Student: The target is a bacterial alkaline shock protein: MKDSNPLGNIFVSYRAIATVAYQSALSSYGVVGFAAKNLAEGLAQVLVKDPTLGVDVRYVNNSIQIDLYIIVEYGTRIKMVASSVADNVRYQVEKTIGIPVSQVNVHVRGLRVSNPD

The starting antibody Fv is: VH: EVQLQESGPSLVKPSQTLSLTCSVTGDSVTRYRWSWIRKFPGNKLEYMGYIFYLGITFYHPSLKSRISITRDTSKNQYYLQLNSVTTEDTATYYCARGDLEYWGQGTSVTVSS VL: DIVLTQSPATLSVTPGDSVSLSCRASQSIIKALHWYQQKSHESPRLLIKYADELESGIPSRFSGSGSGTDFTLSINSVETEDFGMYFCQQNFRKLLTFGGGTKLEIK

The two are predicted to dock like this:
Amino acid sequence: MKDSNPLGNIFVSYRAIATVAYQSALSSYGVVGFAAKNLAEGLAQVLVKDPTLGVDVRYVNNSIQIDLYIIVEYGTRIKMVASSVADNVRYQVEKTIGIPVSQVNVHVRGLRVSNPD
Amino acid sequence: EVQLQESGPSLVKPSQTLSLTCSVTGDSVTRYRWSWIRKFPGNKLEYMGYIFYLGITFYHPSLKSRISITRDTSKNQYYLQLNSVTTEDTATYYCARGDLEYWGQGTSVTVSS
Amino acid sequence: DIVLTQSPATLSVTPGDSVSLSCRASQSIIKALHWYQQKSHESPRLLIKYADELESGIPSRFSGSGSGTDFTLSINSVETEDFGMYFCQQNFRKLLTFGGGTKLEIK
């Protein structure tokens, strides 16, 4: 990914953008972790080795588009969590990377429940 | 009705470990998020962290090196341990459930020589 | 950290007055803003959740409004039991933060 300014060119990797998005989403209230985008809902497992596998980044029309595949705490307001994640990720990616984010799609792939013994 | 009650020492010396207990009745500590919050002199509230199902924890970044939150499901209790305390840790400590809709009564802790 | 700035620090009123308390967030938190009351020698009590939802058991003279960065707690016709401290609190991020508080006191 390339962005130009008066002093030269800046190259930003998709991995750098994915890392910022992942950290931002993980810091949001109600987010437990990430899941692979192709896992079935309800059975999705938390990605441990590389959580950015649950983050898709695209550069389209001079802007960033992001898809996030998250696991959310059961009992939270899922729509509020998803909205907060999208807003937080947009804010932090735009702030940190300096490129507009045109779209953040949040996919809730799983819910974690407290398991009564 | 859910009730939370803090207990522990009211006086701790600098460099020692502060240990507090939250006793829960009316619900199980294996359900919901269980938090510790403290209120400093001057009415400043600070969220310290939580323990969640399966023992997953979250800690305030400034406390991460000295804080531990644990639970004992057989006693229906959860605990705060804060190592290497200083006078700046003098506060009223509260336990709370979930989205902080239920709070304990608070316990006052003074850190002094 | 998301900083919540409450104003005024102290508000002196006569019972029967209507008042508004302000909370401003350092970044947008959408509606993830909650209001608590704490009277002397008591624990905090949740009044308003998600900016404008009245908690069960709280008198209807309390109301909340706002979204984004600017939030207001309103008390219509203050009663004597309303005097005490009021805190706003955000749960937009996992690191919950509180405002510095507004003291509501009798004039």

Tutor: Every structure and outcome here is a computed prediction, with nothing measured in a lab.

Student: Numbering each chain sequentially, with H: for heavy, L: for light and no prefix for the target, what does L:Lys94Tyr do?

Tutor: The lysine, in CDR-L3, lies against Leu26 and Ser27 and hydrogen-bonds to the backbones of Leu26, Ser27 and Val31. The substitution is predicted to destabilize the complex greatly. No reliable binding arrangement emerges, perhaps because a rigid ring cannot reach the backbone as a slender, flexible lysine can.

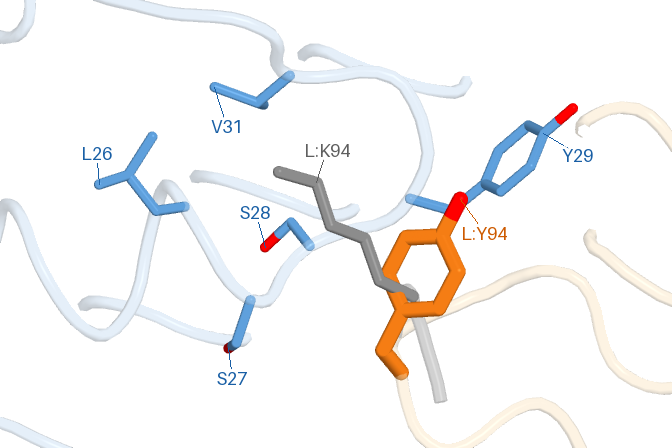
L:Lys94Tyr beside Leu26, Ser27 and Val31, with the old side chain gray, the new one orange and target residues blue. Here and below, any dashes link polar atoms that lie close in one sampled model; a bond that most other predictions lack is treated as absent in the text.

Student: What about H:Arg31Gly + L:Tyr50Lys?

Tutor: The arginine only grazes Ser114, while the tyrosine rests on Arg77 and Met80. This pair is expected to hurt badly, and the antibody's placement becomes uncertain. Trading an aromatic ring for a positive charge beside Arg77 is a plausible cause, though glycine could also loosen CDR-H1.

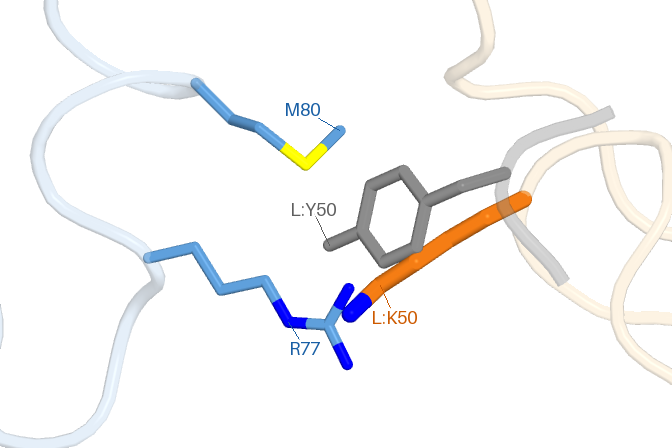
L:Tyr50Lys with Arg77 and Met80.

Student: And H:Leu54Glu?

Tutor: This CDR-H2 leucine has no consistent contact with the target. Predicted stability is about unchanged. Glutamate finds no steady partner either, which probably explains why the charge is tolerated.

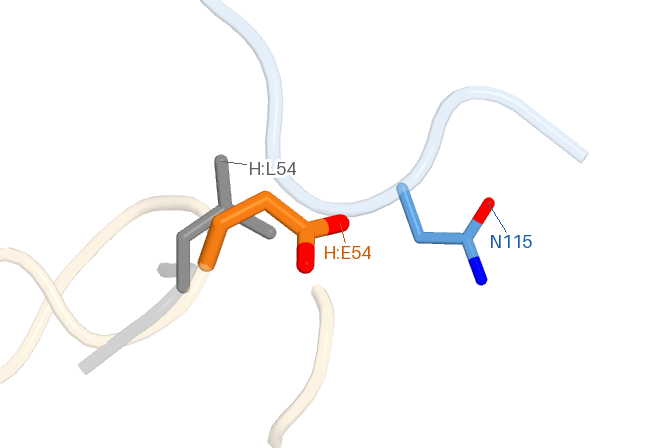
H:Leu54Glu with Asn115.

Student: How does L:Lys31Gln + L:Glu53Gln fare?

Tutor: The lysine brushes Met80, and the glutamate, in CDR-L2, forms a salt bridge with Arg77. Together the substitutions are expected to hurt. Each glutamine only skims the old partner, and packing on Ser114 and Asn88 is lost elsewhere. The missing salt bridge is the likeliest reason, but it isn't tested alone.

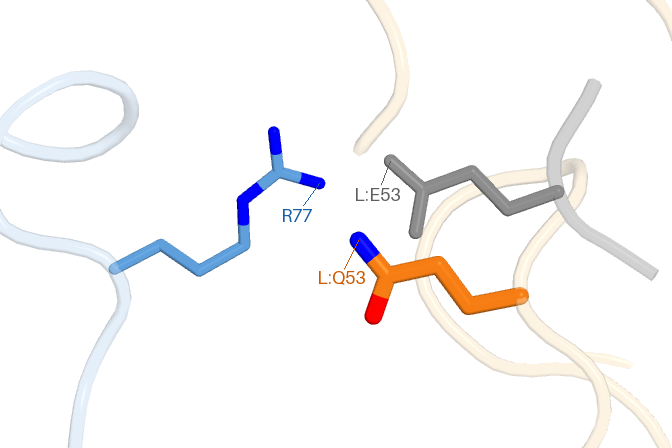
L:Glu53Gln beside Arg77.

Student: What happens with H:Tyr53Asp + L:Asn91Glu?

Tutor: The tyrosine covers Arg112, Val113 and Ser114, and the asparagine sits against Tyr29. This round is predicted to destabilize the complex. Aspartate gains a salt bridge to Arg112 and still meets Val113, while glutamate stays on Tyr29. Partly burying a charge against that ring may cost more than the bridge returns, though either substitution could be responsible.

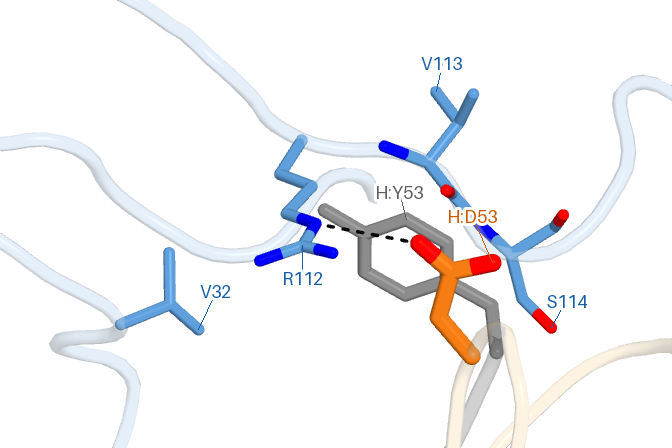
H:Tyr53Asp among Val32, Arg112, Val113 and Ser114.

Student: What of H:Tyr32Asp?

Tutor: This CDR-H1 tyrosine makes only glancing contact with Ser114. Replacing it is expected to hurt. Aspartate touches Ser114 just as lightly, so the contacts don't explain the result.

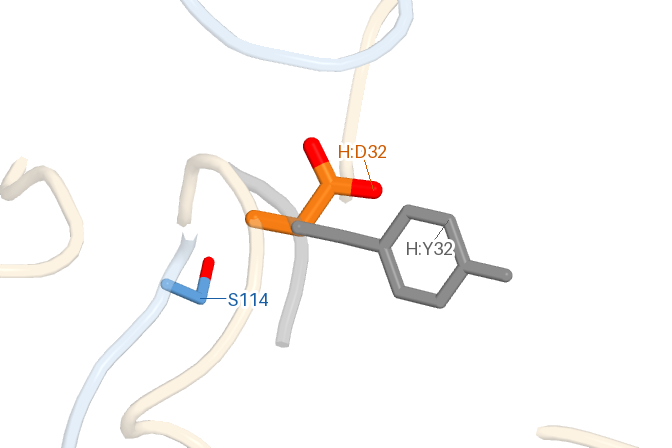
H:Tyr32Asp near Ser114.

Student: And H:Gly98Ala, in CDR-H3?

Tutor: The glycine just reaches Tyr29. The substitution is expected to make little difference. Alanine keeps the same faint contact, so its methyl group seems to fit without adding anything.

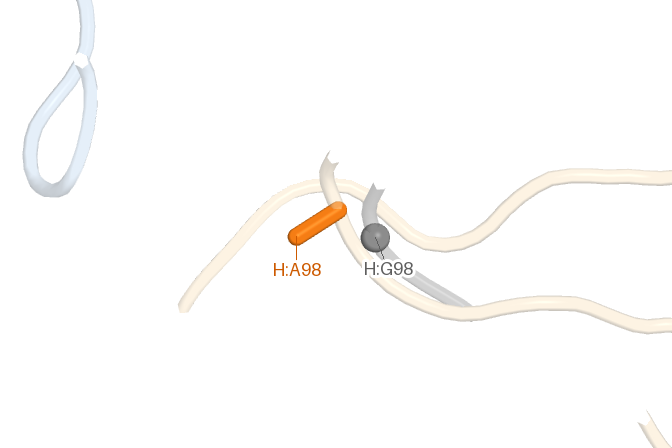
H:Gly98Ala, with no target residue close enough to draw.

Student: The parent is still the starting design, then. What does H:Tyr53Ser + L:Arg93Lys do to it?

Tutor: The tyrosine lies along Arg112 to Ser114, and the arginine grazes Ser27, Ser28, Tyr29, Asn88 and Gln92. The pair is predicted to stabilize the complex, and this design becomes the parent. Lysine keeps those light contacts, and serine only brushes Ser114 and Asn115. However, H:Phe52 and H:Ile56 now press against Arg112, and the H:Phe52 backbone hydrogen-bonds to Ser114. A smaller residue may let CDR-H2 settle closer, though the lysine could share the credit.

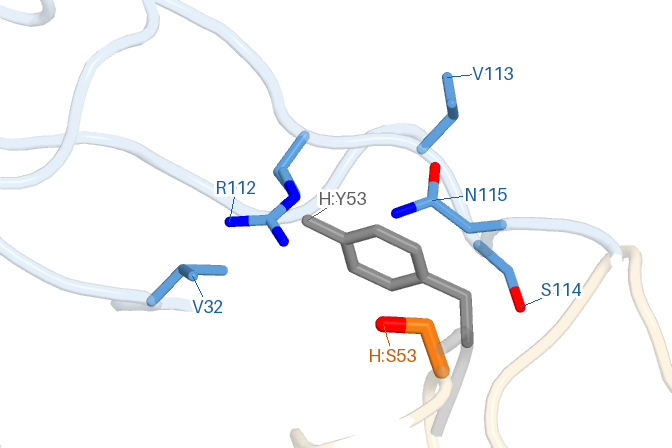
H:Tyr53Ser with Val32 and the stretch from Arg112 to Asn115.

Student: How about L:Phe92His?

Tutor: The phenylalanine leans on Ser84, Asp87 and Asn88 of a target helix, and its backbone hydrogen-bonds to that of Tyr29. Histidine is expected to help, and it is carried forward. It preserves those contacts and adds hydrogen bonds to Ser84, Asp87 and Asn88. A ring that can donate and accept hydrogen bonds probably suits this polar surface better. Elsewhere, H:Ser53 bonds to the Val113 backbone and L:Lys93 meets Asn88, while the recent H:Ile56 contact and H:Phe52 hydrogen bond disappear.

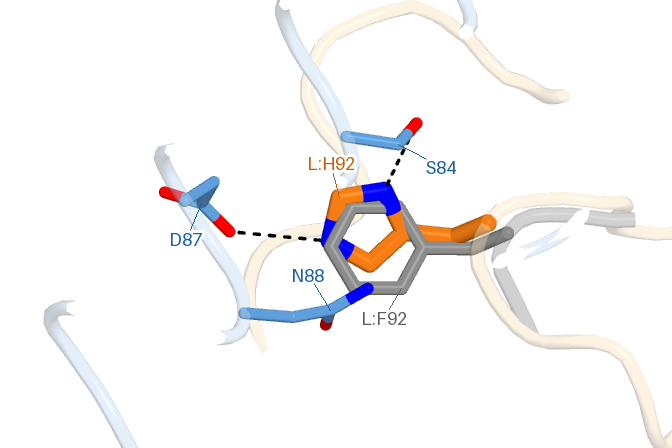
L:Phe92His against Ser84, Asp87 and Asn88.

Student: What does L:Ile30Leu do on this parent?

Tutor: The isoleucine, in CDR-L1, touches Ser83 and Asp87 on the same helix. Predicted stability stays about level, so isoleucine remains. Leucine covers the same residues, suggesting that either branching pattern fits.

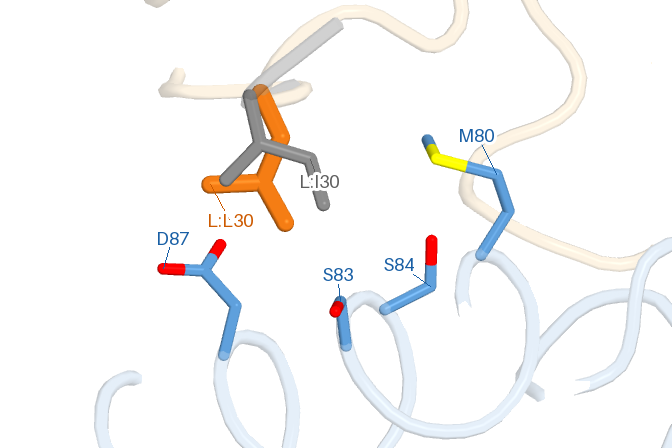
L:Ile30Leu near Met80, Ser83, Ser84 and Asp87.

Student: And H:Phe52Leu + L:His92Phe?

Tutor: The phenylalanine spans Glu73 and Arg112 to Ser114, while the histidine hydrogen-bonds to the helix. This combination is predicted to destabilize the complex. Leucine reaches only Glu73, and the bonds to Ser84, Asp87 and Asn88 vanish. Undoing the earlier histidine gain could account for the decline, so leucine's part is unclear.

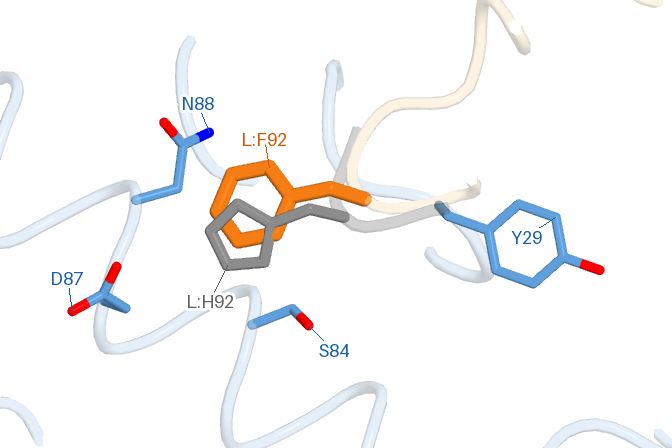
L:His92Phe with Tyr29, Ser84, Asp87 and Asn88.

Student: What comes of L:Asn91Arg + L:Lys93Ser?

Tutor: The asparagine rests on Tyr29 and the lysine on Asn88. This round is expected to hurt. Arginine still meets Tyr29, but serine loses Asn88, H:Asp99 stops packing against Tyr29, and H:Ser53 loses its bond to Val113. Like glutamate earlier, arginine may be too long or too charged for this spot, although neither is tested alone.

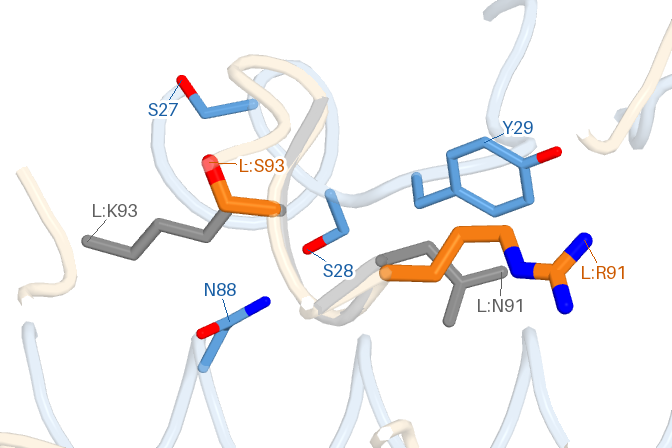
L:Asn91Arg + L:Lys93Ser around Ser27, Ser28, Tyr29 and Asn88.

Student: How does H:Arg33His + H:Asp99Ile turn out?

Tutor: Both original residues lie against Tyr29 and hydrogen-bond to it, and the arginine also forms a salt bridge with Glu73. The pair is expected neither to help nor to hurt, and the parent stays. Histidine keeps the Tyr29 interactions without the bridge, while isoleucine has no steady contact. The lost interactions may contribute little overall, or the substitutions may offset each other.

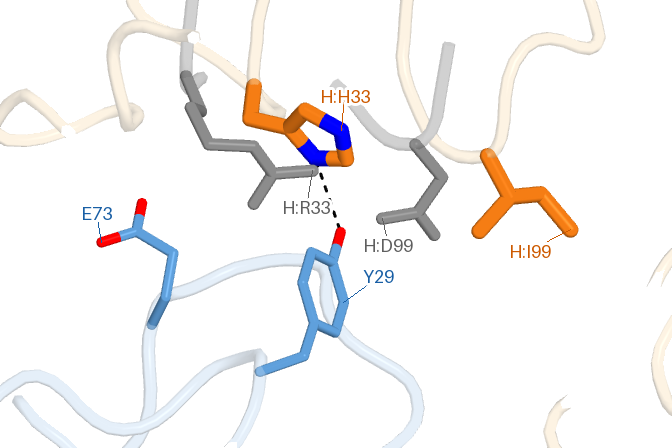
H:Arg33His + H:Asp99Ile with Tyr29 and Glu73.

Student: What about H:Trp34Val?

Tutor: The tryptophan has no lasting contact with the target. Little change in stability is predicted, and the substitution isn't kept. Valine has no lasting contact either. H:Tyr32 gains packing on Gly75, while H:Arg33 and H:Ser53 lose hydrogen bonds, indirect shifts that may roughly balance.

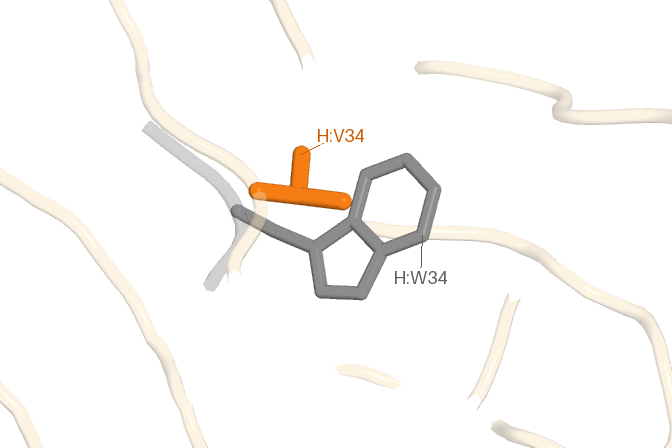
H:Trp34Val, with no target residue near enough to show.

Student: And H:Phe52Gln?

Tutor: The ring lies across Glu73, Arg112, Val113 and Ser114. The predicted effect is roughly neutral, so the parent stands. Glutamine retains only Glu73, and H:Ser53 loses its Val113 bond, but H:Leu54 now meets Arg112, possibly compensating. An aromatic ring appears optional here.

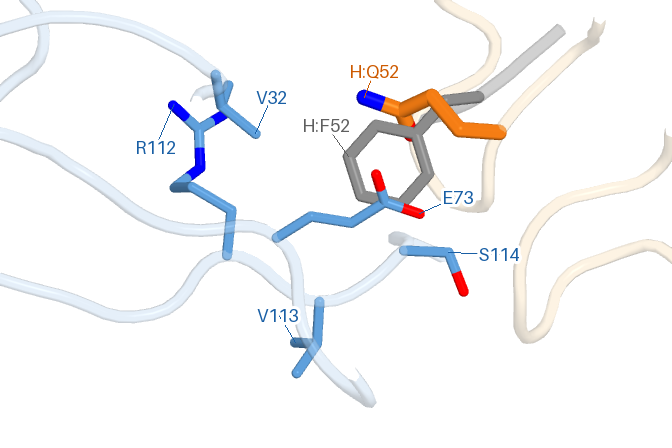
H:Phe52Gln among Val32, Glu73, Arg112, Val113 and Ser114.

Student: Which design is best overall?

Tutor: The one carrying H:Tyr53Ser + L:Phe92His + L:Arg93Lys. Together these are predicted to stabilize the complex greatly relative to the start, and the interface is modelled with confidence.

Its sequence is: VH: EVQLQESGPSLVKPSQTLSLTCSVTGDSVTRYRWSWIRKFPGNKLEYMGYIFSLGITFYHPSLKSRISITRDTSKNQYYLQLNSVTTEDTATYYCARGDLEYWGQGTSVTVSS VL: DIVLTQSPATLSVTPGDSVSLSCRASQSIIKALHWYQQKSHESPRLLIKYADELESGIPSRFSGSGSGTDFTLSINSVETEDFGMYFCQQNHKKLLTFGGGTKLEIK

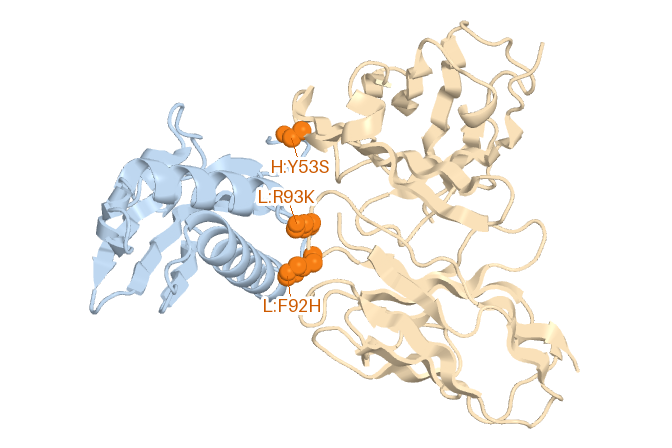
The final complex, with the target pale blue, the binder pale orange and side chains that differ from the start as orange spheres.

Student: What does this target want from a binder?

Tutor: The predictions favor an interface built around CDR-L3. The clearest evidence is for L:Lys94, reaching the target backbone at Leu26 and Val31, and L:His92, offering a polar ring to Ser84, Asp87 and Asn88. They also prefer H:Tyr32 to aspartate, for unclear reasons.

Paired substitutions suggest, less firmly, a small polar residue at H:53 beside Val113 and Ser114, a compact neutral one at L:91 against Tyr29, and an aromatic L:50 with an acidic L:53 around Arg77. There is some latitude at L:30, H:34, H:52, H:54 and H:98, and at H:33 and H:99 when changed together.

The predictions argue against tyrosine at L:94 and a purely hydrophobic ring at L:92. More tentatively, they discourage long charged residues at L:91, a positive charge facing Arg77, and removing that arginine's acidic partner.